Nanobody design against a dinitrogenase iron-molybdenum cofactor biosynthesis domain

The starting design was a nanobody (VHH) of 120 residues that had no well-defined position on its target. That target was a dinitrogenase iron-molybdenum cofactor biosynthesis domain-containing protein from Desulfurobacteriaceae, possibly a single domain of it.

Target sequence: MKIAVPVTEDKRETEVTEFGRAPFFAIIEENNVRFVKNPGSEASSGAGVKASQFIINEGVEKVILKKPAGPHASSALEQAGIKVEIREGLKTLNEIF

Starting design: EVQLVESGGGLVQPGGSLTLSCAASGFTFSSSNMAWYRQAPGKKRELVAGINSGGNTRYDDSVKGRFTISRDNAKNSVYLQMNSLRAEDTAVYYCARFTLLSSGRIDHVWGQGTLVTVSS

Here is the predicted structure of the unmutated complex.
């Protein structure tokens, strides 16, 4: 399963952050992790939709978030068939392993 | 004009296999995101499998390990290999092109569908 997590830095010790304007996504596949810049982080508007487009293009099946994404992003992910798991209290990427 | 034409549906026994095909025309296929959806009687149309322009795939959990989506850009075609079929896989299967609009909505172009019936 390919999972995306919005994160602040491109390293494993990173903190988890909000979906739309996260600097990076951690892409997790069979315990392998890679970091990719989020095109939504630099958007003047529509950050959540741009982040959602990136997630869709990456073939992500699930997103793990510390809180719900904005309404447009949540709608885009749902319509694309991408599962959203909310882990209230989630602070760091290492907590997901 | 954009056209998606499905084929390969039919009647099959539980545990059997089918390959669905979708021939696309009227758009640049190699740069498009494609998917298979299905709709059983009385249920909403649901995503089965998707494949983006770069070849990255995703699957609904109910079909993972049994179904495989693939594409052939030279033939402008997308395929769904369905193995270990179950009665609950009975549905009309639709090929679709999907596009995320700036509004956050997904725009679909649908084929006419092909019926898959899994029955003893």
């Amino acid at each position: 399963m390919k999972i995306a997590v919005p994160v602040t830095e491109d390293k494993r010790e990173t903190e988890v952050t909000e979906f739309g304007r996260a600097p990076f996504f951690a892409i997790i596949e069979e315990n392998n992790v890679r970091f990719v810049k989020n095109p939504g982080s630099e958007a003047s508007s529509g950050a959540g939709v741009k982040a959602s487009q990136f997630i869709i293009n990456e073939g992500v099946e699930k997103v793990i978030l510390k809180k719900p994404a904005g309404p447009h992003a949540s709608s885009a992910l749902e319509q694309a068939g991408i599962k959203v798991e909310i882990r209230e209290g989630l602070k760091t990427l290492n907590e997901i392993f | 004009e954009v056209q998606l034409v499905e084929s390969g549906g039919g009647l099959v026994q539980p545990g059997g296999s089918l390959t669905l095909s979708c021939a696309a025309s009227g758009f640049t296929f190699s740069s498009s995101n494609m998917a298979w959806y299905r709709q059983a009687p009385g249920k909403k149309r649901e995503l089965v499998a998707g494949i983006n322009s770069g070849g990255n795939t995703r699957y609904d959990d109910s079909v993972k390990g049994r179904f495989t989506i693939s594409r052939d850009n030279a033939k402008n075609s997308v395929y769904l290999q369905m193995n270990s079929l179950r009665a609950e896989d009975t549905a009309v299967y639709y090929c679709a092109r999907f596009t995320l609009l700036s509004s956050g909505r997904i725009d679909h172009v649908w084929g006419q569908g092909t019926l898959v019936t899994v029955s003893s």

All structures and effects on binding described here were computed, and none was measured. Residues are numbered sequentially along each chain, without an antibody numbering scheme. Each trial made one or more mutations in the working design, the best nanobody up to that point.

Trial 1. S102G removed the side chain of Ser102 in the binder's CDR3 loop, which had no assignable target partner. Predicted binding was essentially unchanged, and the starting design was kept. Glycine allows a loop more freedom, but the nanobody still found no definite position.

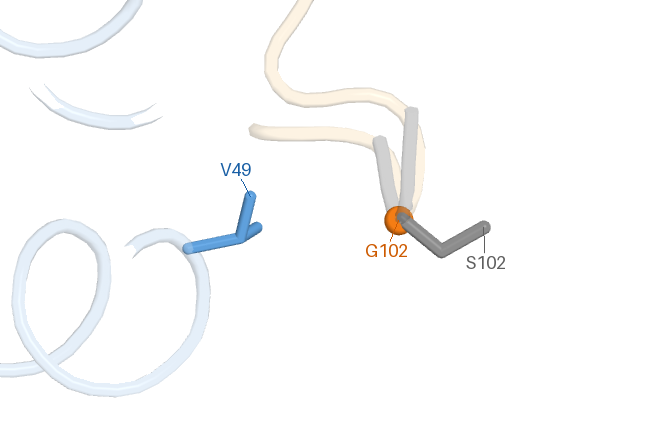
S102G near target Val49, with the old side chain in gray, the new one in orange and target residues in blue. In every panel, a dashed line is a polar contact in that particular model; some don't hold up in repeat predictions, and the text doesn't count them.

Trial 2. R105N exchanged CDR3 Arg105, whose contacts were likewise unknown, for a short, neutral amide. The mutation was predicted to leave binding about level and was not adopted. Asn105 made a hydrogen bond to target Gln79, which apparently was too little to give an advantage.

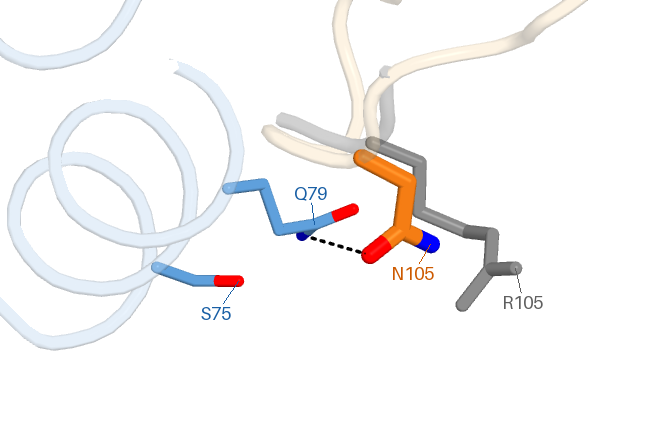
R105N beside target Ser75 and Gln79.

Trial 3. R58F put an aromatic ring in place of Arg58 in CDR2, which had no established contacts. This was predicted to diminish binding. The nanobody's placement remained uncertain, so no particular interaction could explain the loss.

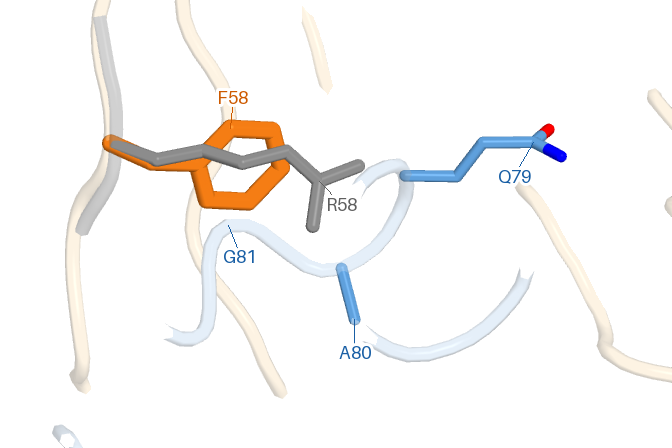
R58F near target Gln79, Ala80 and Gly81, with the old binder laid onto the new pose.

Trial 4. R58K+F98M kept a positive charge at binder position 58 and made CDR3 Phe98 a flexible methionine. Neither original residue had a reliable partner. The pair was predicted to diminish binding. No clear binding mode emerged, and the effects of the two mutations could not be separated.

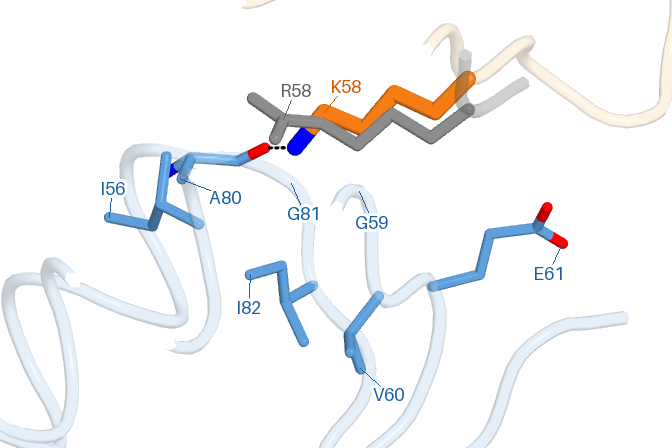
R58K among target Gly59, Val60, Glu61 and Ala80.

Trial 5. S102W placed a bulky indole at binder Ser102, still without defined contacts. Diminished binding was predicted, and the starting design stayed. The complex was again unresolved. Since glycine had been tolerated here, size may have been the difficulty.

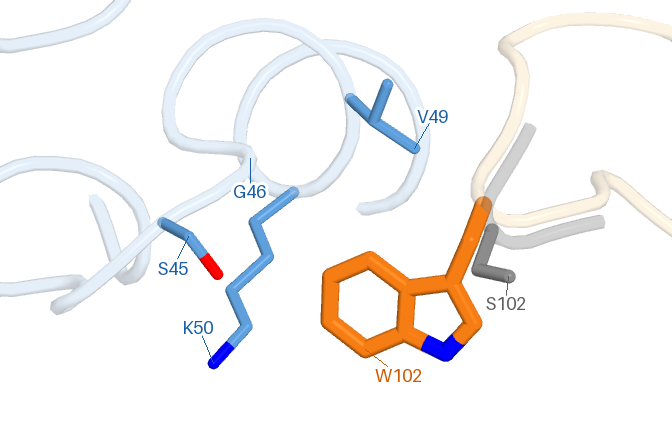
S102W near target Ser45, Gly46, Val49 and Lys50.

Trial 6. N52S shortened CDR2 Asn52, which had no known partner, to serine. The mutation was predicted to boost binding greatly, and this variant became the working design. The nanobody now took a definite position, with its Ser52 resting against target Asn57 and hydrogen bonding to that residue's backbone. The smaller polar side chain probably let CDR2 approach the end of this target helix closely.

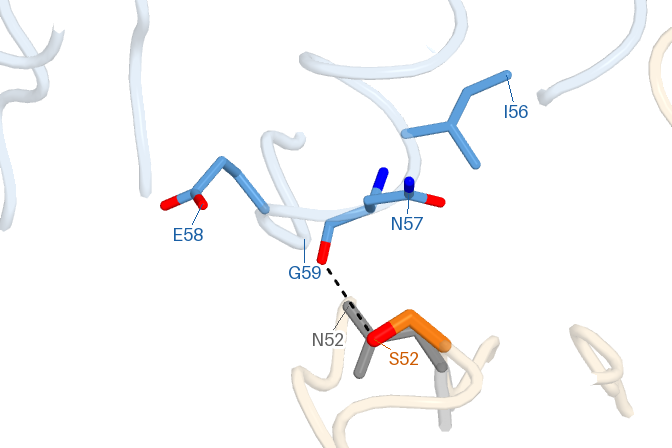
N52S beside target Ile56, Asn57, Glu58 and Gly59.

Trial 7. R58Y replaced binder Arg58, which now lay against target Gly59 and Glu61 and hydrogen bonded to the backbone of Ala80. Tyrosine was predicted to diminish binding sharply. The nanobody lost its defined placement, suggesting that a rigid, neutral ring could not substitute for a long, positive hydrogen bond donor beside an acidic loop.

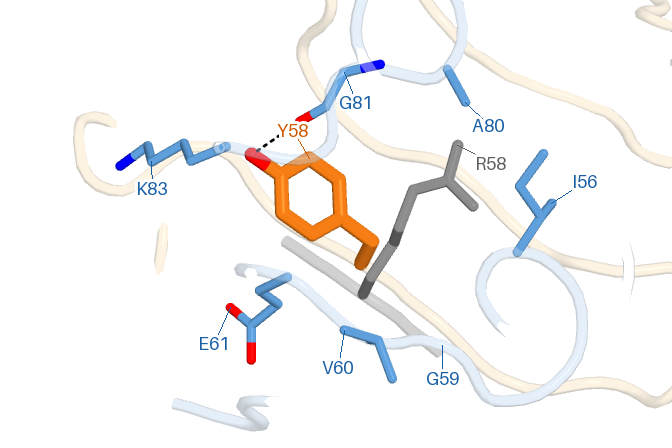
R58Y with target Gly59, Glu61, Ala80 and Lys83.

Trial 8. H108F changed CDR3 His108, which made no consistent contact with the target, to phenylalanine. It was predicted to boost binding and joined N52S in the working design. Phe108 only grazed target Gln79, but Tyr37 in the binder's framework gained a hydrogen bond to the Gln79 backbone. The benefit may therefore have been partly indirect, through better seating of this face of the nanobody.

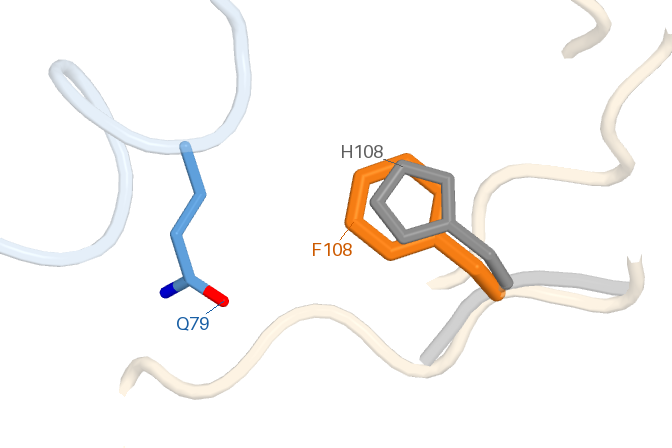
H108F next to target Gln79.

Trial 9. R58Q substituted a neutral amide for binder Arg58, which touched target Gly59, Glu61 and Ala80 and bonded to the Ala80 backbone. The prediction was for greatly diminished binding. Gln58 kept the hydrogen bond and the Glu61 contact but no longer packed against Gly59 or Ala80. The bond alone seemed insufficient without arginine's reach and charge.

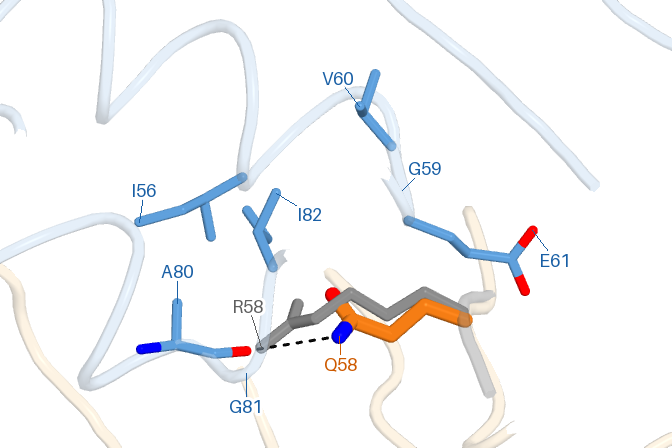
R58Q among target Gly59, Val60, Glu61 and Ala80.

Trial 10. R58Y was tried in the design carrying Phe108, where binder Arg58 spanned target Gly59, Glu61 and Ala80. It was predicted to diminish binding severely. As in trial 7, no dependable arrangement remained, so the gain from H108F evidently could not cover for the missing arginine.

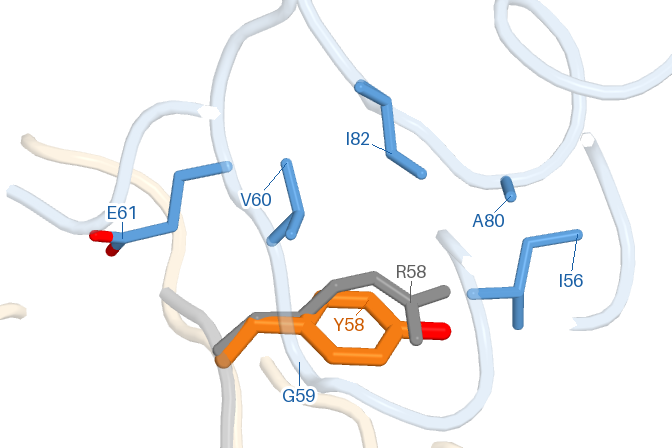
R58Y near target Ile56, Gly59, Glu61 and Ala80.

Trial 11. S102Y+I106Q altered two CDR3 residues. Ser102 lightly brushed target Val49 and His72, while Ile106 lay against target Gln79 and Ala80 and bonded to Gln79 through its own backbone. Together the mutations were predicted to diminish binding greatly. The nanobody's position became uncertain. Added bulk at 102, recalling the tryptophan, or lost hydrophobic packing at 106 could have been responsible.

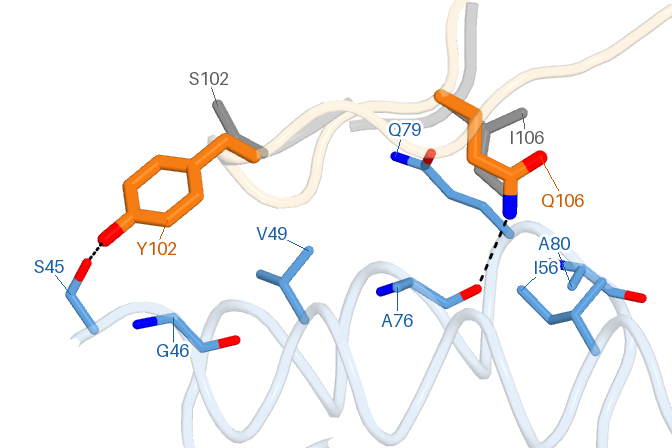
S102Y+I106Q with target Val49, Ala76, Gln79 and Ala80.

Trial 12. R58H+F108R replaced binder Arg58, which linked the target's Gly59 and Glu61 to Ala80, and binder Phe108, at the edge of target Gln79. Binding was predicted to diminish steeply, and the complex no longer had a clear geometry. Earlier results made the loss of Arg58 a likely cause, although the new charge at 108 may have contributed.

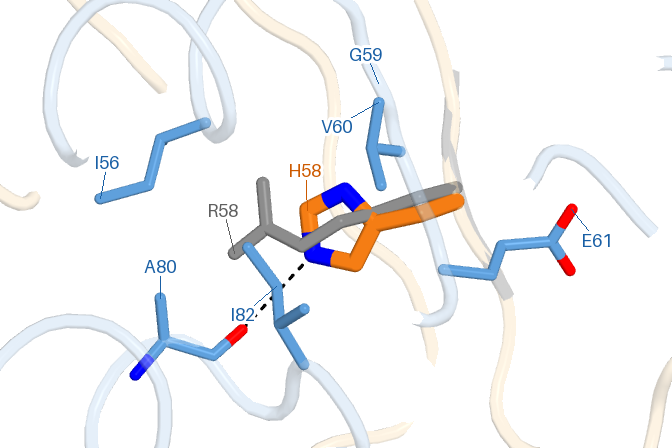
R58H beside target Gly59, Glu61 and Ala80.

Trial 13. N33Q+F98L lengthened CDR1 Asn33, which hydrogen bonded to target Asn57, and trimmed CDR3 Phe98, which rested on target Ile56. The pair was predicted to boost binding, and both mutations entered the working design. Gln33 gave up the hydrogen bond and took over the packing against Ile56, while Leu98 just reached target Ala80. Binder Lys64 also came to lie against target Glu61. One side chain growing as the other shrank may have improved the fit, but neither was tested alone.

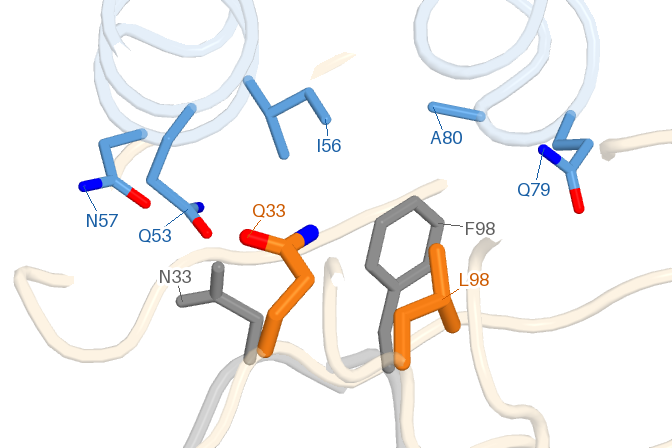
N33Q+F98L with target Gln53, Ile56, Asn57 and Ala80.

Trial 14. L101D+S103Y changed CDR3 Leu101, in marginal contact with target Val49, and Ser103, whose backbone bonded to target His72. This combination was predicted to diminish binding strongly. Asp101 still skimmed Val49, and Tyr103 leaned on His72 without the hydrogen bond. Either a charge beside a nonpolar side chain or the loss of that bond could account for the result.

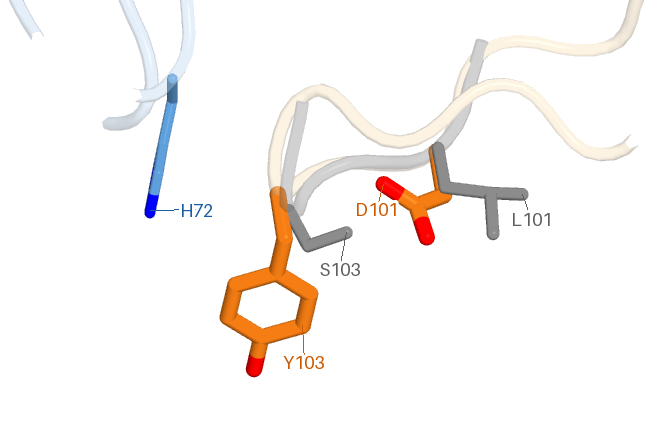
L101D+S103Y shown with target His72.

Trial 15. L100Y enlarged CDR3 Leu100, which nestled between two target helices against their Val49, Ser52, Gln53 and Ala76. The mutation was predicted to diminish binding. Tyr100 lay instead along target Gln53, Ile56 and Asn57, hydrogen bonding to Asn57. Binder Ile106 gained contact with target Ala76, but binder Gln33 left Ile56, and binder Gly104 lost its hydrogen bonds to Ala76 and Gln79. The ring probably did not fit leucine's niche and disturbed its neighbors.

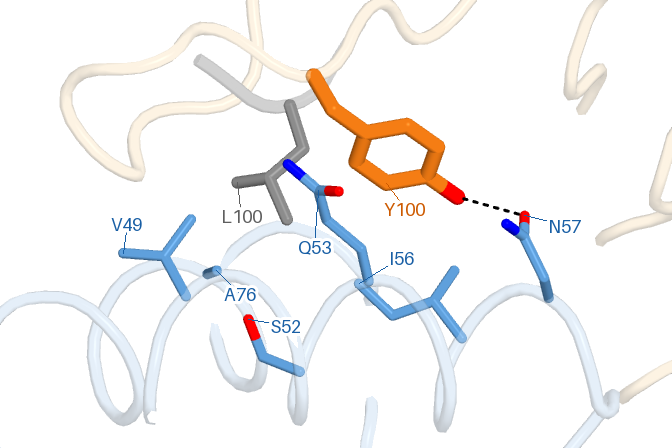
L100Y among target Val49, Ser52, Gln53, Ile56, Asn57 and Ala76.

Trial 16. S103Q lengthened binder Ser103, which held target His72 through a backbone hydrogen bond. No appreciable change in binding was predicted, and the working design kept serine. Gln103 made the same bond, consistent with a position where the main chain did most of the work.

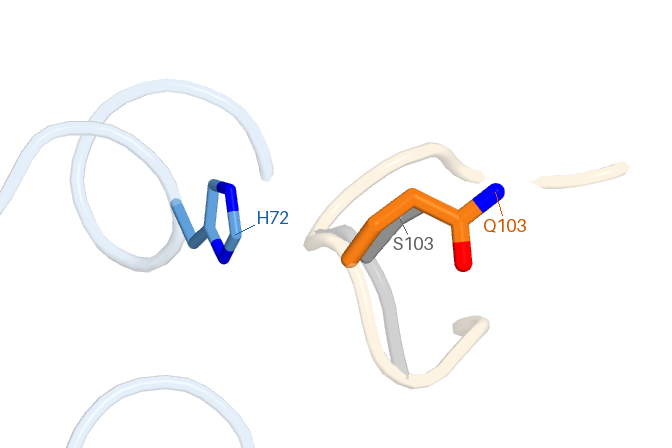
S103Q next to target His72.

Trial 17. R58K, this time alone, conserved the charge of binder Arg58, which contacted target Gly59 and Glu61 and the Ala80 backbone. Lysine was predicted to diminish binding greatly. It retained those local contacts, yet the salt bridge from binder Asp60 to target Lys83 disappeared, as did the packing of binder Lys64 against Glu61 and binder Phe108 against Gln79. Arginine's flat guanidinium group may have held an orientation on which these other contacts depended.

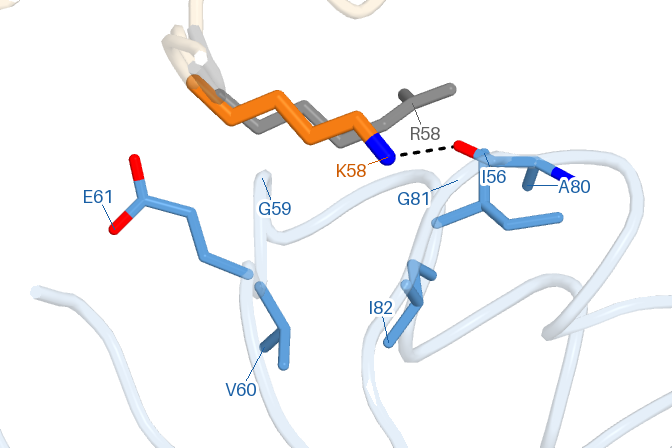
R58K with target Gly59, Glu61, Ala80 and Gly81.

Trial 18. S103T+I106T put threonine at binder Ser103, bonded to target His72, and at binder Ile106, which covered target Gln79 and Ala80. The pair was predicted to diminish binding and was set aside. Both positions kept their backbone hydrogen bonds, but Thr106 no longer reached Ala80. Although binder Arg58 gained packing there, binder Gln33 and Lys64 lost theirs against Ile56 and Glu61, and binder Gly104 lost its bond to Ala76. Because position 103 had tolerated glutamine, the smaller, more polar residue at 106 was the likelier cause, though it was not isolated.

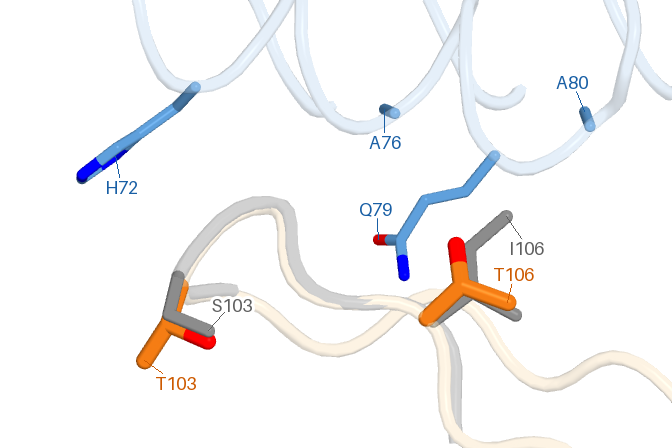
S103T+I106T with target His72, Ala76, Gln79 and Ala80.

The best design overall came from trial 13 and carried N33Q+N52S+F98L+H108F. It was predicted to bind far better than the starting design, with a confidently modelled interface.

Final design: EVQLVESGGGLVQPGGSLTLSCAASGFTFSSSQMAWYRQAPGKKRELVAGISSGGNTRYDDSVKGRFTISRDNAKNSVYLQMNSLRAEDTAVYYCARLTLLSSGRIDFVWGQGTLVTVSS

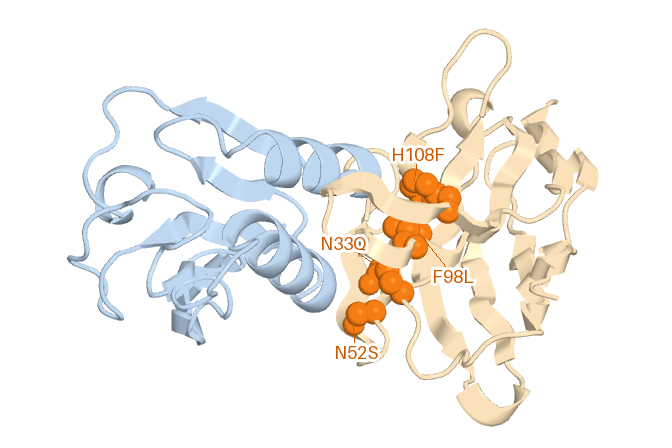
The whole final complex, with the target in pale blue, the binder in pale orange and the side chains changed by N33Q+N52S+F98L+H108F as orange spheres.

On this target, the predictions favored a binder that covered two helices and the loops following them, often by hydrogen bonding to the target's backbone. In CDR2 they favored a small serine at 52 against target Asn57, and arginine at 58 reaching from target Gly59 and Glu61 to the Ala80 backbone. Binder Asn56 and Tyr37 added bonds to the backbones of target Asn57 and Gln79, and binder Leu47 covered target Gly81. Binder Asp60 and Lys64 supplied complementary charges for target Lys83 and Glu61, and the backbone of binder Tyr59 also held Glu61.

In CDR3 the predictions favored aliphatic side chains, with leucine at 100 between the helices and probably isoleucine at 106 over target Gln79 and Ala80. The loop's backbone at 103, 104 and 106 bonded to the target helix bearing His72, Ala76 and Gln79. Phenylalanine was preferred to histidine at binder position 108, and Gln33 and Leu98 were favored as a pair.

The changes to avoid, by these predictions, were replacement of binder Arg58, even with lysine, and large aromatic rings at 100 or 102. Less certainly, since they were tried only in pairs, the same applied to polar residues at 106 and to aspartate at 101 combined with tyrosine at 103.